Scientist: The target is a VOC domain-containing protein from Actinomycetes.

Target sequence: MKPAPRVNHIGIVVADMDSAVAFFENVLGIEVPQVIDLGPAVGRVAMAPCGPVEIELIDYADPARRAKHLGNEQARIEHVAFDVEDAESSYEQLESAGVGFAGPLKTRPDCTTFFTDPATSHGLMFQFREPH

Starting minibinder: SKEKAEKLQVENFYDEYINPLLKIDEDNITPEEEDLYRGVVIFLFRKFSKKDKKFFEELQEAMKKGLKARKKLLSKYSEEELKEILSSAVKSN

This is the structural model for those sequences.
Amino acid sequence: MKPAPRVNHIGIVVADMDSAVAFFENVLGIEVPQVIDLGPAVGRVAMAPCGPVEIELIDYADPARRAKHLGNEQARIEHVAFDVEDAESSYEQLESAGVGFAGPLKTRPDCTTFFTDPATSHGLMFQFREPH
Amino acid sequence: SKEKAEKLQVENFYDEYINPLLKIDEDNITPEEEDLYRGVVIFLFRKFSKKDKKFFEELQEAMKKGLKARKKLLSKYSEEELKEILSSAVKSN
Repeated sequence: MKPAPRVNHIGIVVADMDSAVAFFENVLGIEVPQVIDLGPAVGRVAMAPCGPVEIELIDYADPARRAKHLGNEQARIEHVAFDVEDAESSYEQLESAGVGFAGPLKTRPDCTTFFTDPATSHGLMFQFREPH
Repeated sequence: SKEKAEKLQVENFYDEYINPLLKIDEDNITPEEEDLYRGVVIFLFRKFSKKDKKFFEELQEAMKKGLKARKKLLSKYSEEELKEILSSAVKSN
């Protein structure tokens, strides 16, 4: 894929947002300036700037959804998100290479984006983003 | 003109992102609608919550209570009032 994608953020599912934020701030020295509560349908999300990359902390509100991602673990890296020049082109290139997707190409206020199906991308969920 | 370009930006943002959220059936939300909801709300809070504290504090409280409370809050405002709030936030960018 040319140019090579650049990491934008890493998504991490956590069991407890407050304790995760405290660890990032007090132990790692990474400021978490805002926690956004998206309500009981989703949960809480925090974006923490960490140099050229952001850390996205995700605390799902639904216990069943949280257990599906984490089991008994404190946290798990859920996805790596890349910036690319053209999301549609990247989608087509990945599809031609045999990669499947976890949903369609989507438009957001800040980017056009999609996620890969981990079963087809070496066990890892990748997000690809074309910034607007 | 800058005023015309900014007004069109607000109109396009509202039509593409806000209007679909207002039409979500709370009892039958699809995965695609949930994705749109999450992405738009995160973007709004990241970009604008510090610039219009009253509206976004009310929205934050409604978000904690769920989709029904969110729609109740948003239904308090006309389309033109919501666009005015967004216009203020966009111009501060």

Colleague: All structures and binding effects here are predictions from computer-built interfaces, not measurements.

Scientist: The first trial changes the binder with F43W and K64N. F43, in helix 2, rests against target P109 and D110, and K64, in helix 3, against target D37. What is the expected binding outcome?

Colleague: Probably much weaker binding, so the starting design remains the incumbent. No reliable bound arrangement emerges. Tryptophan may be too bulky, or neutral asparagine a poorer partner for aspartate, but the pair cannot be separated.

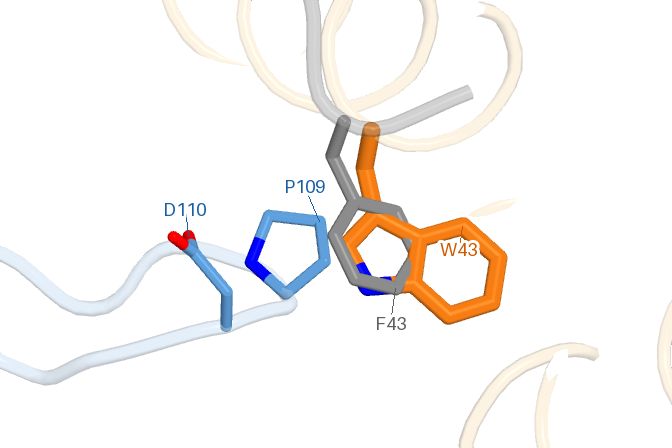
F43W near target P109 and D110, with the old side chain gray, the new one orange and target residues blue. Each close-up shows one of several predicted models, with close polar atoms joined by dashes; a bond that most other predictions lack is treated as absent in the text.

Scientist: Next are Y17D and G66A. Y17, in helix 1, lies along target T107, R108 and P109 and hydrogen-bonds to the R108 backbone. G66, in a loop, grazes target P40. True or false: this variant binds less tightly than the incumbent.

Colleague: True, and by a wide predicted margin. Its placement is uncertain. Aspartate may be costly to bury against proline, or alanine may strain a loop that needs glycine's flexibility.

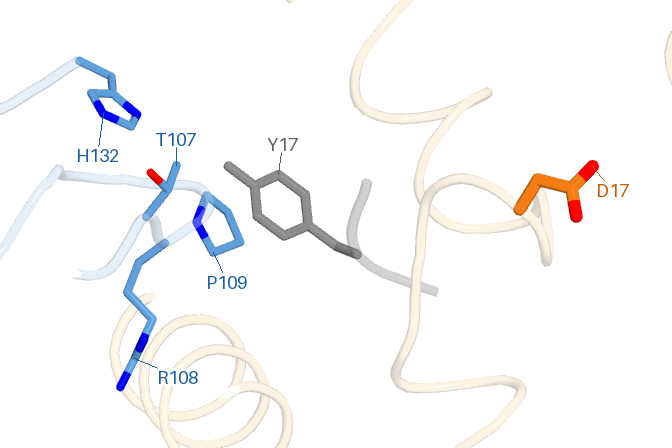
Y17D, overlaid on the earlier pose, near target T107, R108, P109 and H132.

Scientist: V41, in helix 2, contacts target L38, while M63, in helix 3, skims the target's loop from D37 to P40. Is the V41L, M63D variant a stronger binder?

Colleague: No, it is predicted to be far weaker, with no dependable docking. Leucine could crowd the site, and the new aspartate could repel target D37.

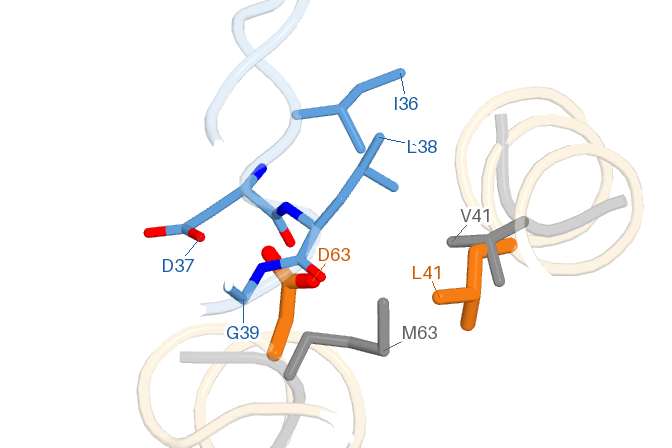
M63D and V41L, overlaid on the earlier pose, near target I36, D37, L38 and G39.

Scientist: Y17 still lies along the target's T107 to P109 stretch, and F45, in helix 2, touches target I36. What happens to affinity with Y17V and F45Y?

Colleague: Predicted affinity rises sharply, making this the incumbent. V17 only brushes target P109, while Y45 reaches target Q34, I36 and M47. The binder shifts, bringing its Q9 and E16 onto P109, though its D35 loses salt bridges to target K106 and R108. Tyrosine may suit a partly polar patch and valine may permit the shift, but this trial cannot divide the credit.

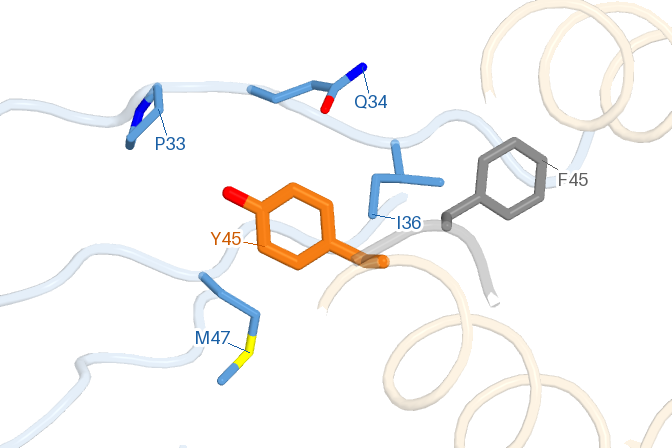
F45Y near target P33, Q34, I36 and M47.

Scientist: L36, in helix 2, has no consistent contact with the target. Sort L36F into one of three bins: stronger binder, weaker binder or no change.

Colleague: Weaker, and predicted to be greatly so. F36 meets target R108, but the binder moves, separating its E16 from target P109 and breaking the salt bridge from its D35 to target R65. The ring seems to gain its contact by displacing better ones.

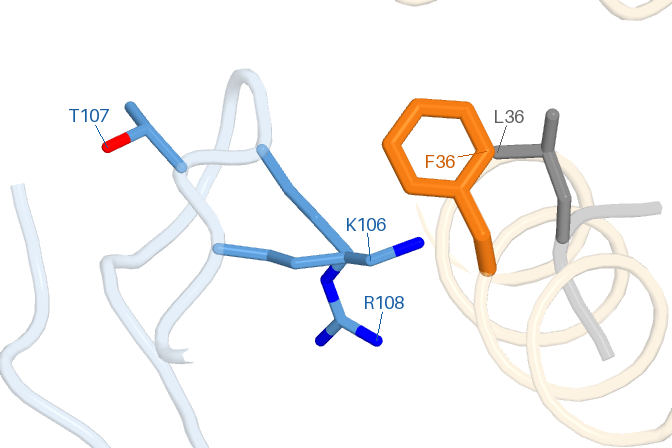
L36F near target K106, T107 and R108.

Scientist: In helix 1, Q9 and E16 both touch target P109, and Q9 hydrogen-bonds to its backbone. What outcome is expected from Q9M with E16M?

Colleague: Probably a large loss of binding. M9 still touches P109, but without the hydrogen bond, and M16 only skims target T107 and P109. The binder shifts and its D35 loses the bridge to target R65. Added hydrophobicity apparently fails to replace these polar residues.

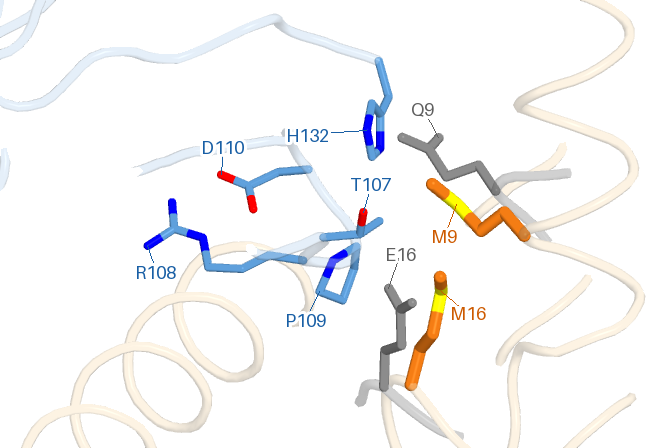
E16M and Q9M near target T107 to D110 and H132.

Scientist: Now E16D and R46Y. E16 leans on target P109. R46, in helix 2, forms a salt bridge with target E54, though it sits near the like-charged target R129. True or false: the variant binds less tightly.

Colleague: True, the prediction is far worse and gives no trustworthy placement. Tyrosine cannot form that salt bridge, and the shorter aspartate may fall short of P109. Either could matter.

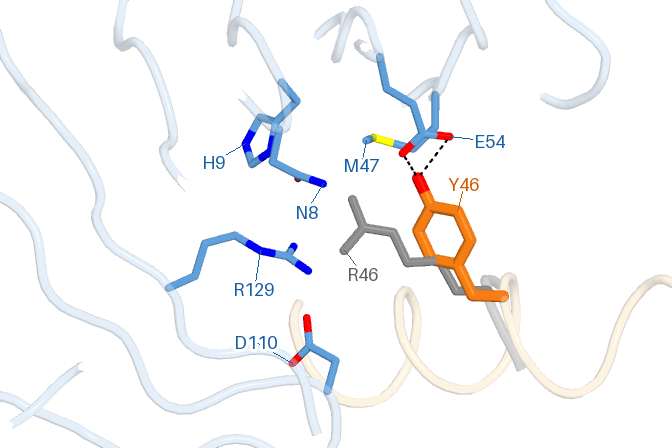
R46Y near target N8, H9, M47, E54, D110 and R129.

Scientist: I42, in helix 2, sits against target V45 and M47. Is the I42K variant a stronger binder?

Colleague: No, it is modelled as much weaker. K42 keeps M47 and forms a salt bridge with target E56, but loses V45, and the binder shifts. The new ion pair probably cannot repay the cost of putting a charge on this hydrophobic patch.

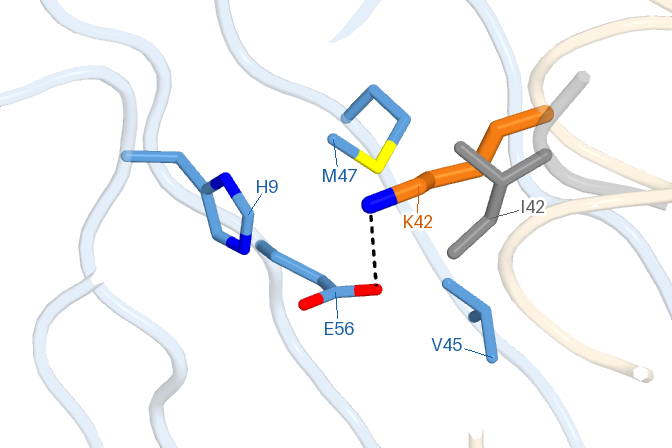
I42K near target H9, V45, M47 and E56.

Scientist: E34, in helix 2, touches target V42 and Y60 and pairs with target R65. K64 still meets target D37. What happens to affinity with E34D and K64F?

Colleague: Predicted affinity falls steeply, and the binder finds no clear seat. Aspartate keeps the charge but shortens its reach, while phenylalanine offers D37 no complementary charge. Both are plausible causes.

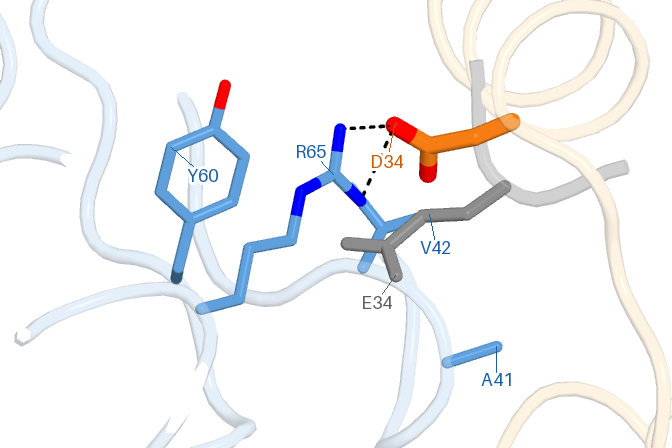
E34D near target A41, V42, Y60 and R65.

Scientist: V41 now touches target I36 and L38. Which bin does V41S belong in: stronger, weaker or no change?

Colleague: Stronger, by prediction, so it becomes the incumbent. S41 keeps L38 and gives up I36. Elsewhere, binder R38 gains target V45 and I58, and binder E16 gains target T107, although some hydrogen bonds to the target's backbone go. A smaller side chain may let helix 2 settle more favorably.

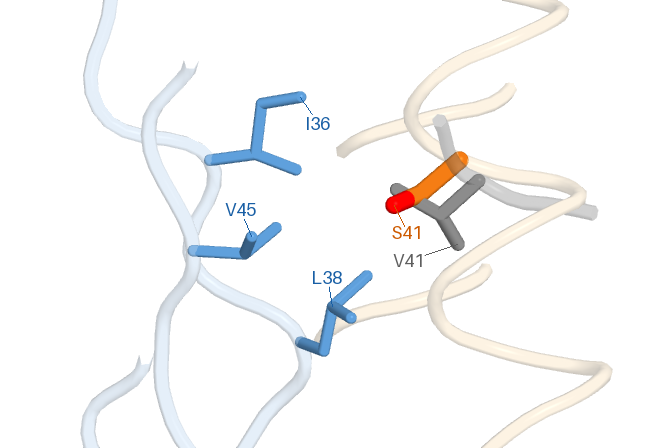
V41S near target I36, L38 and V45.

Scientist: Binder L36 now contacts target R108. Binder R38, also in helix 2, lies across target L38, V45, I58 and Y60, close to the like-charged R65. What is expected from L36V with R38L?

Colleague: Probably far poorer binding, with no credible docked arrangement. Leucine removes a possible repulsion, but may lack the reach to span that surface. Valine also tends to favor helices less than the leucine it replaces.

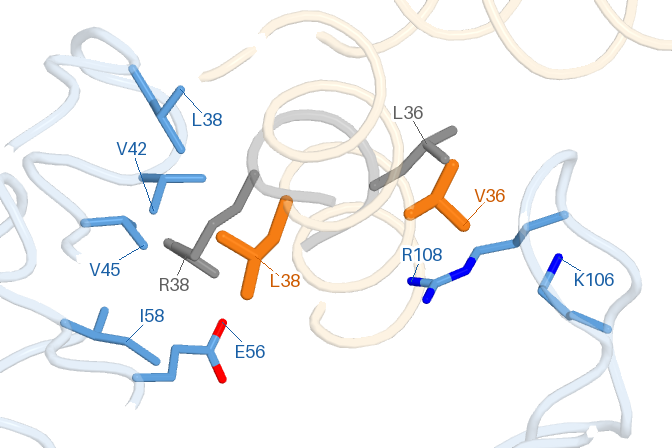
R38L and L36V near target L38, V42, V45, E56, I58, K106 and R108.

Scientist: In helix 2, P31 touches target R65, and G39 makes no lasting contact. True or false: the P31E, G39A variant binds less tightly.

Colleague: False, it is predicted to bind more tightly and takes over as incumbent. E31 keeps the R65 contact and forms salt bridges with target R65 and K68, while A39 just brushes target R108. An acid suits that basic target helix, and alanine may steady the binder's helix, though their shares are unresolved here.

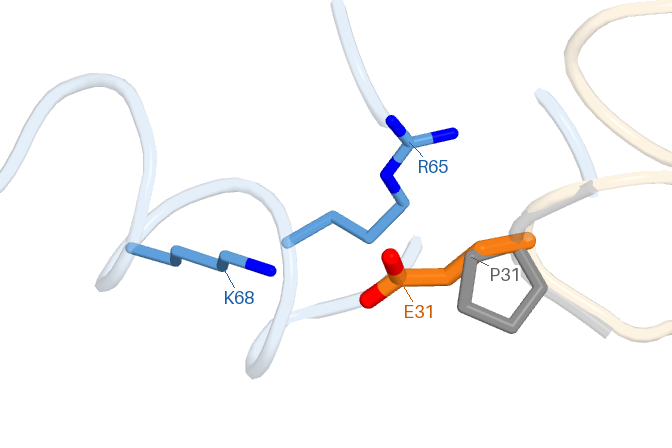
P31E near target R65 and K68.

Scientist: In helix 1, N12 grazes target H132, and V17 now rests on target P109. Is the N12K, V17Y variant a stronger binder?

Colleague: No, it is computed to be weaker. K12 has no stable contact. Y17 lies along target T107 to P109 and hydrogen-bonds to the T107 and R108 backbone, but binder E16 loses T107 and P109, and binder L8 loses H132. The ring may displace its neighbors.

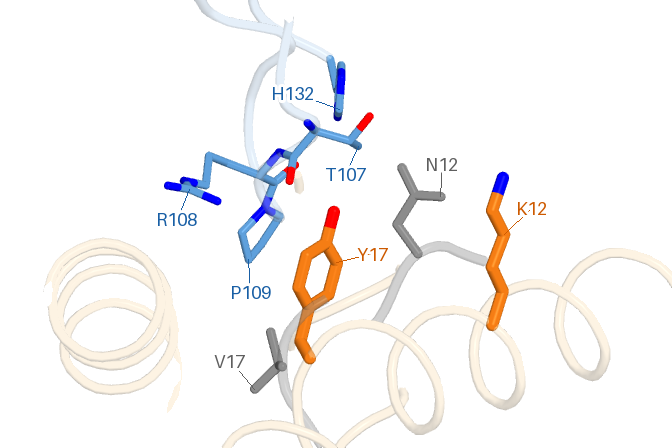
V17Y and N12K near target T107, R108, P109 and H132.

Scientist: What happens to affinity with V17Y alone, again replacing the valine against target P109?

Colleague: Predicted affinity drops heavily. Y17 makes the same contacts, and binder L8 and E16 lose the same ones. This isolates valine's advantage here: it probably lets the rest of helix 1 fit, which outweighs tyrosine's hydrogen bonds. The contacts don't explain why the loss is milder with N12K.

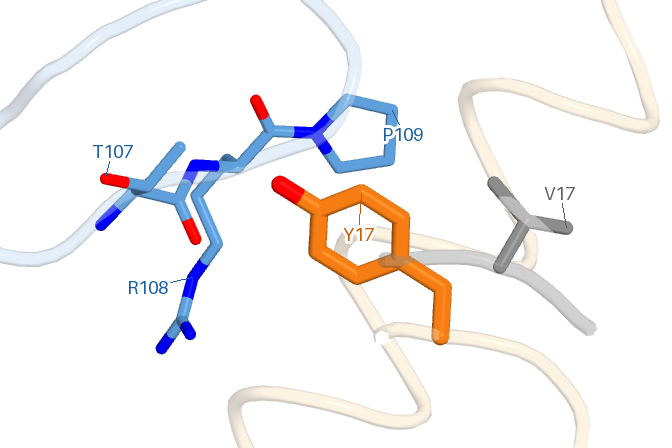
V17Y near target T107, R108 and P109.

Scientist: E31 bridges to target R65 and K68, and L36 touches target R108. Sort E31Q with L36I: stronger, weaker or no change?

Colleague: Much weaker, in the prediction. Q31 hydrogen-bonds to target H69 instead, and the isoleucine meets target K106. Binder E34 and D35 also lose their salt bridges to R65. Neutralizing position 31 may unsettle the whole acidic cluster, though L36I could contribute.

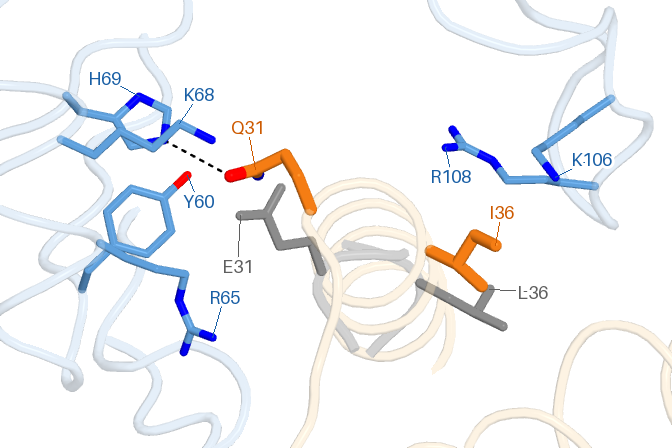
E31Q and L36I near target Y60, R65, K68, H69, K106 and R108.

Scientist: Q9 now only skims target P109, D110 and H132, while E31 holds its salt bridges. What outcome is expected from Q9K with E31P?

Colleague: Probably diminished binding. K9 just grazes H132, which binder L8 no longer touches. P31 still contacts target R65 but cannot form salt bridges. That fits a role for the charge, although Q9K clouds the comparison.

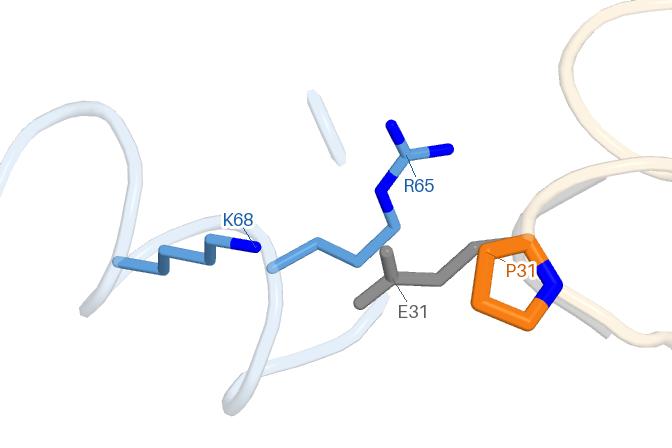
E31P near target R65 and K68.

Scientist: E31G alone removes the side chain that pairs with target R65 and K68. True or false: it binds less tightly.

Colleague: True, the predicted loss is large. G31 has no persistent contact, and binder D35 also loses its bridge to R65. This single change supports glutamate's importance, probably through both charge and contact, though glycine may also loosen the helix.

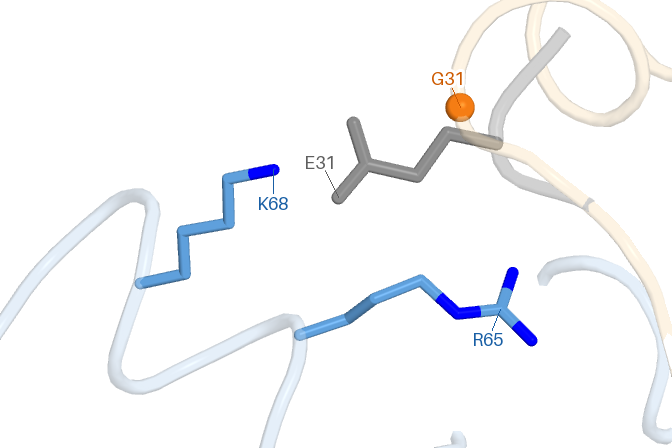
E31G near target R65 and K68.

Scientist: E26, in a binder loop, touches target A41. Is the E26D variant a stronger binder?

Colleague: No, it is predicted to bind about as well, and the incumbent stays. The shorter D26 scarcely reaches A41, while binder R38 picks up target Y60. The loop contact seems to matter little.

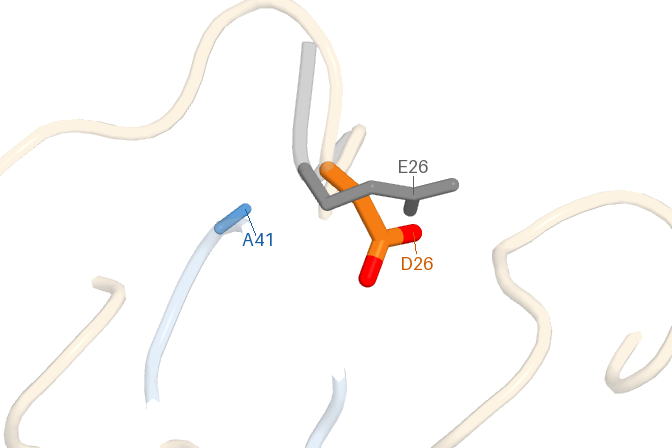
E26D near target A41.

Scientist: Which design is best overall?

Colleague: The one from the twelfth trial, carrying Y17V, F45Y, V41S, P31E and G39A. It is predicted to bind far better than the start, with a confidently modelled interface.

Final sequence: SKEKAEKLQVENFYDEVINPLLKIDEDNITEEEEDLYRAVSIFLYRKFSKKDKKFFEELQEAMKKGLKARKKLLSKYSEEELKEILSSAVKSN

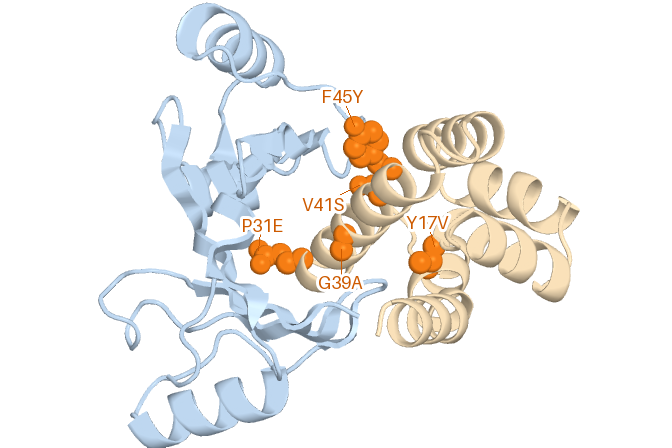
The final complex, with the target pale blue, the binder pale orange and the changed side chains as orange spheres.

Scientist: What does this target want from a binder?

Colleague: The predictions favor an interface carried mainly by helix 2, with acidic E31, E34 and D35 facing target R65, and E31 also reaching K68. They favor hydrophobic I42 on target V45 and M47, and small S41 beside target L38. In helix 1, compact V17 beside target P109 appears to leave room for binder E16 and L8 to make their contacts.

Other preferences rest on paired changes and are less certain. These are a long R38 across target L38, V45 and I58, F43 on target P109 and D110, and Y45 on target Q34 and I36. The same goes for basic R46 toward target E54 and D110, and K64 toward target D37.

The predictions disfavor aromatic bulk at binder positions 17 and 36, lysine at 42, and loss of the acid at 31. A new hydrogen bond or salt bridge offers little predicted benefit when the rest of the interface must give way to make it.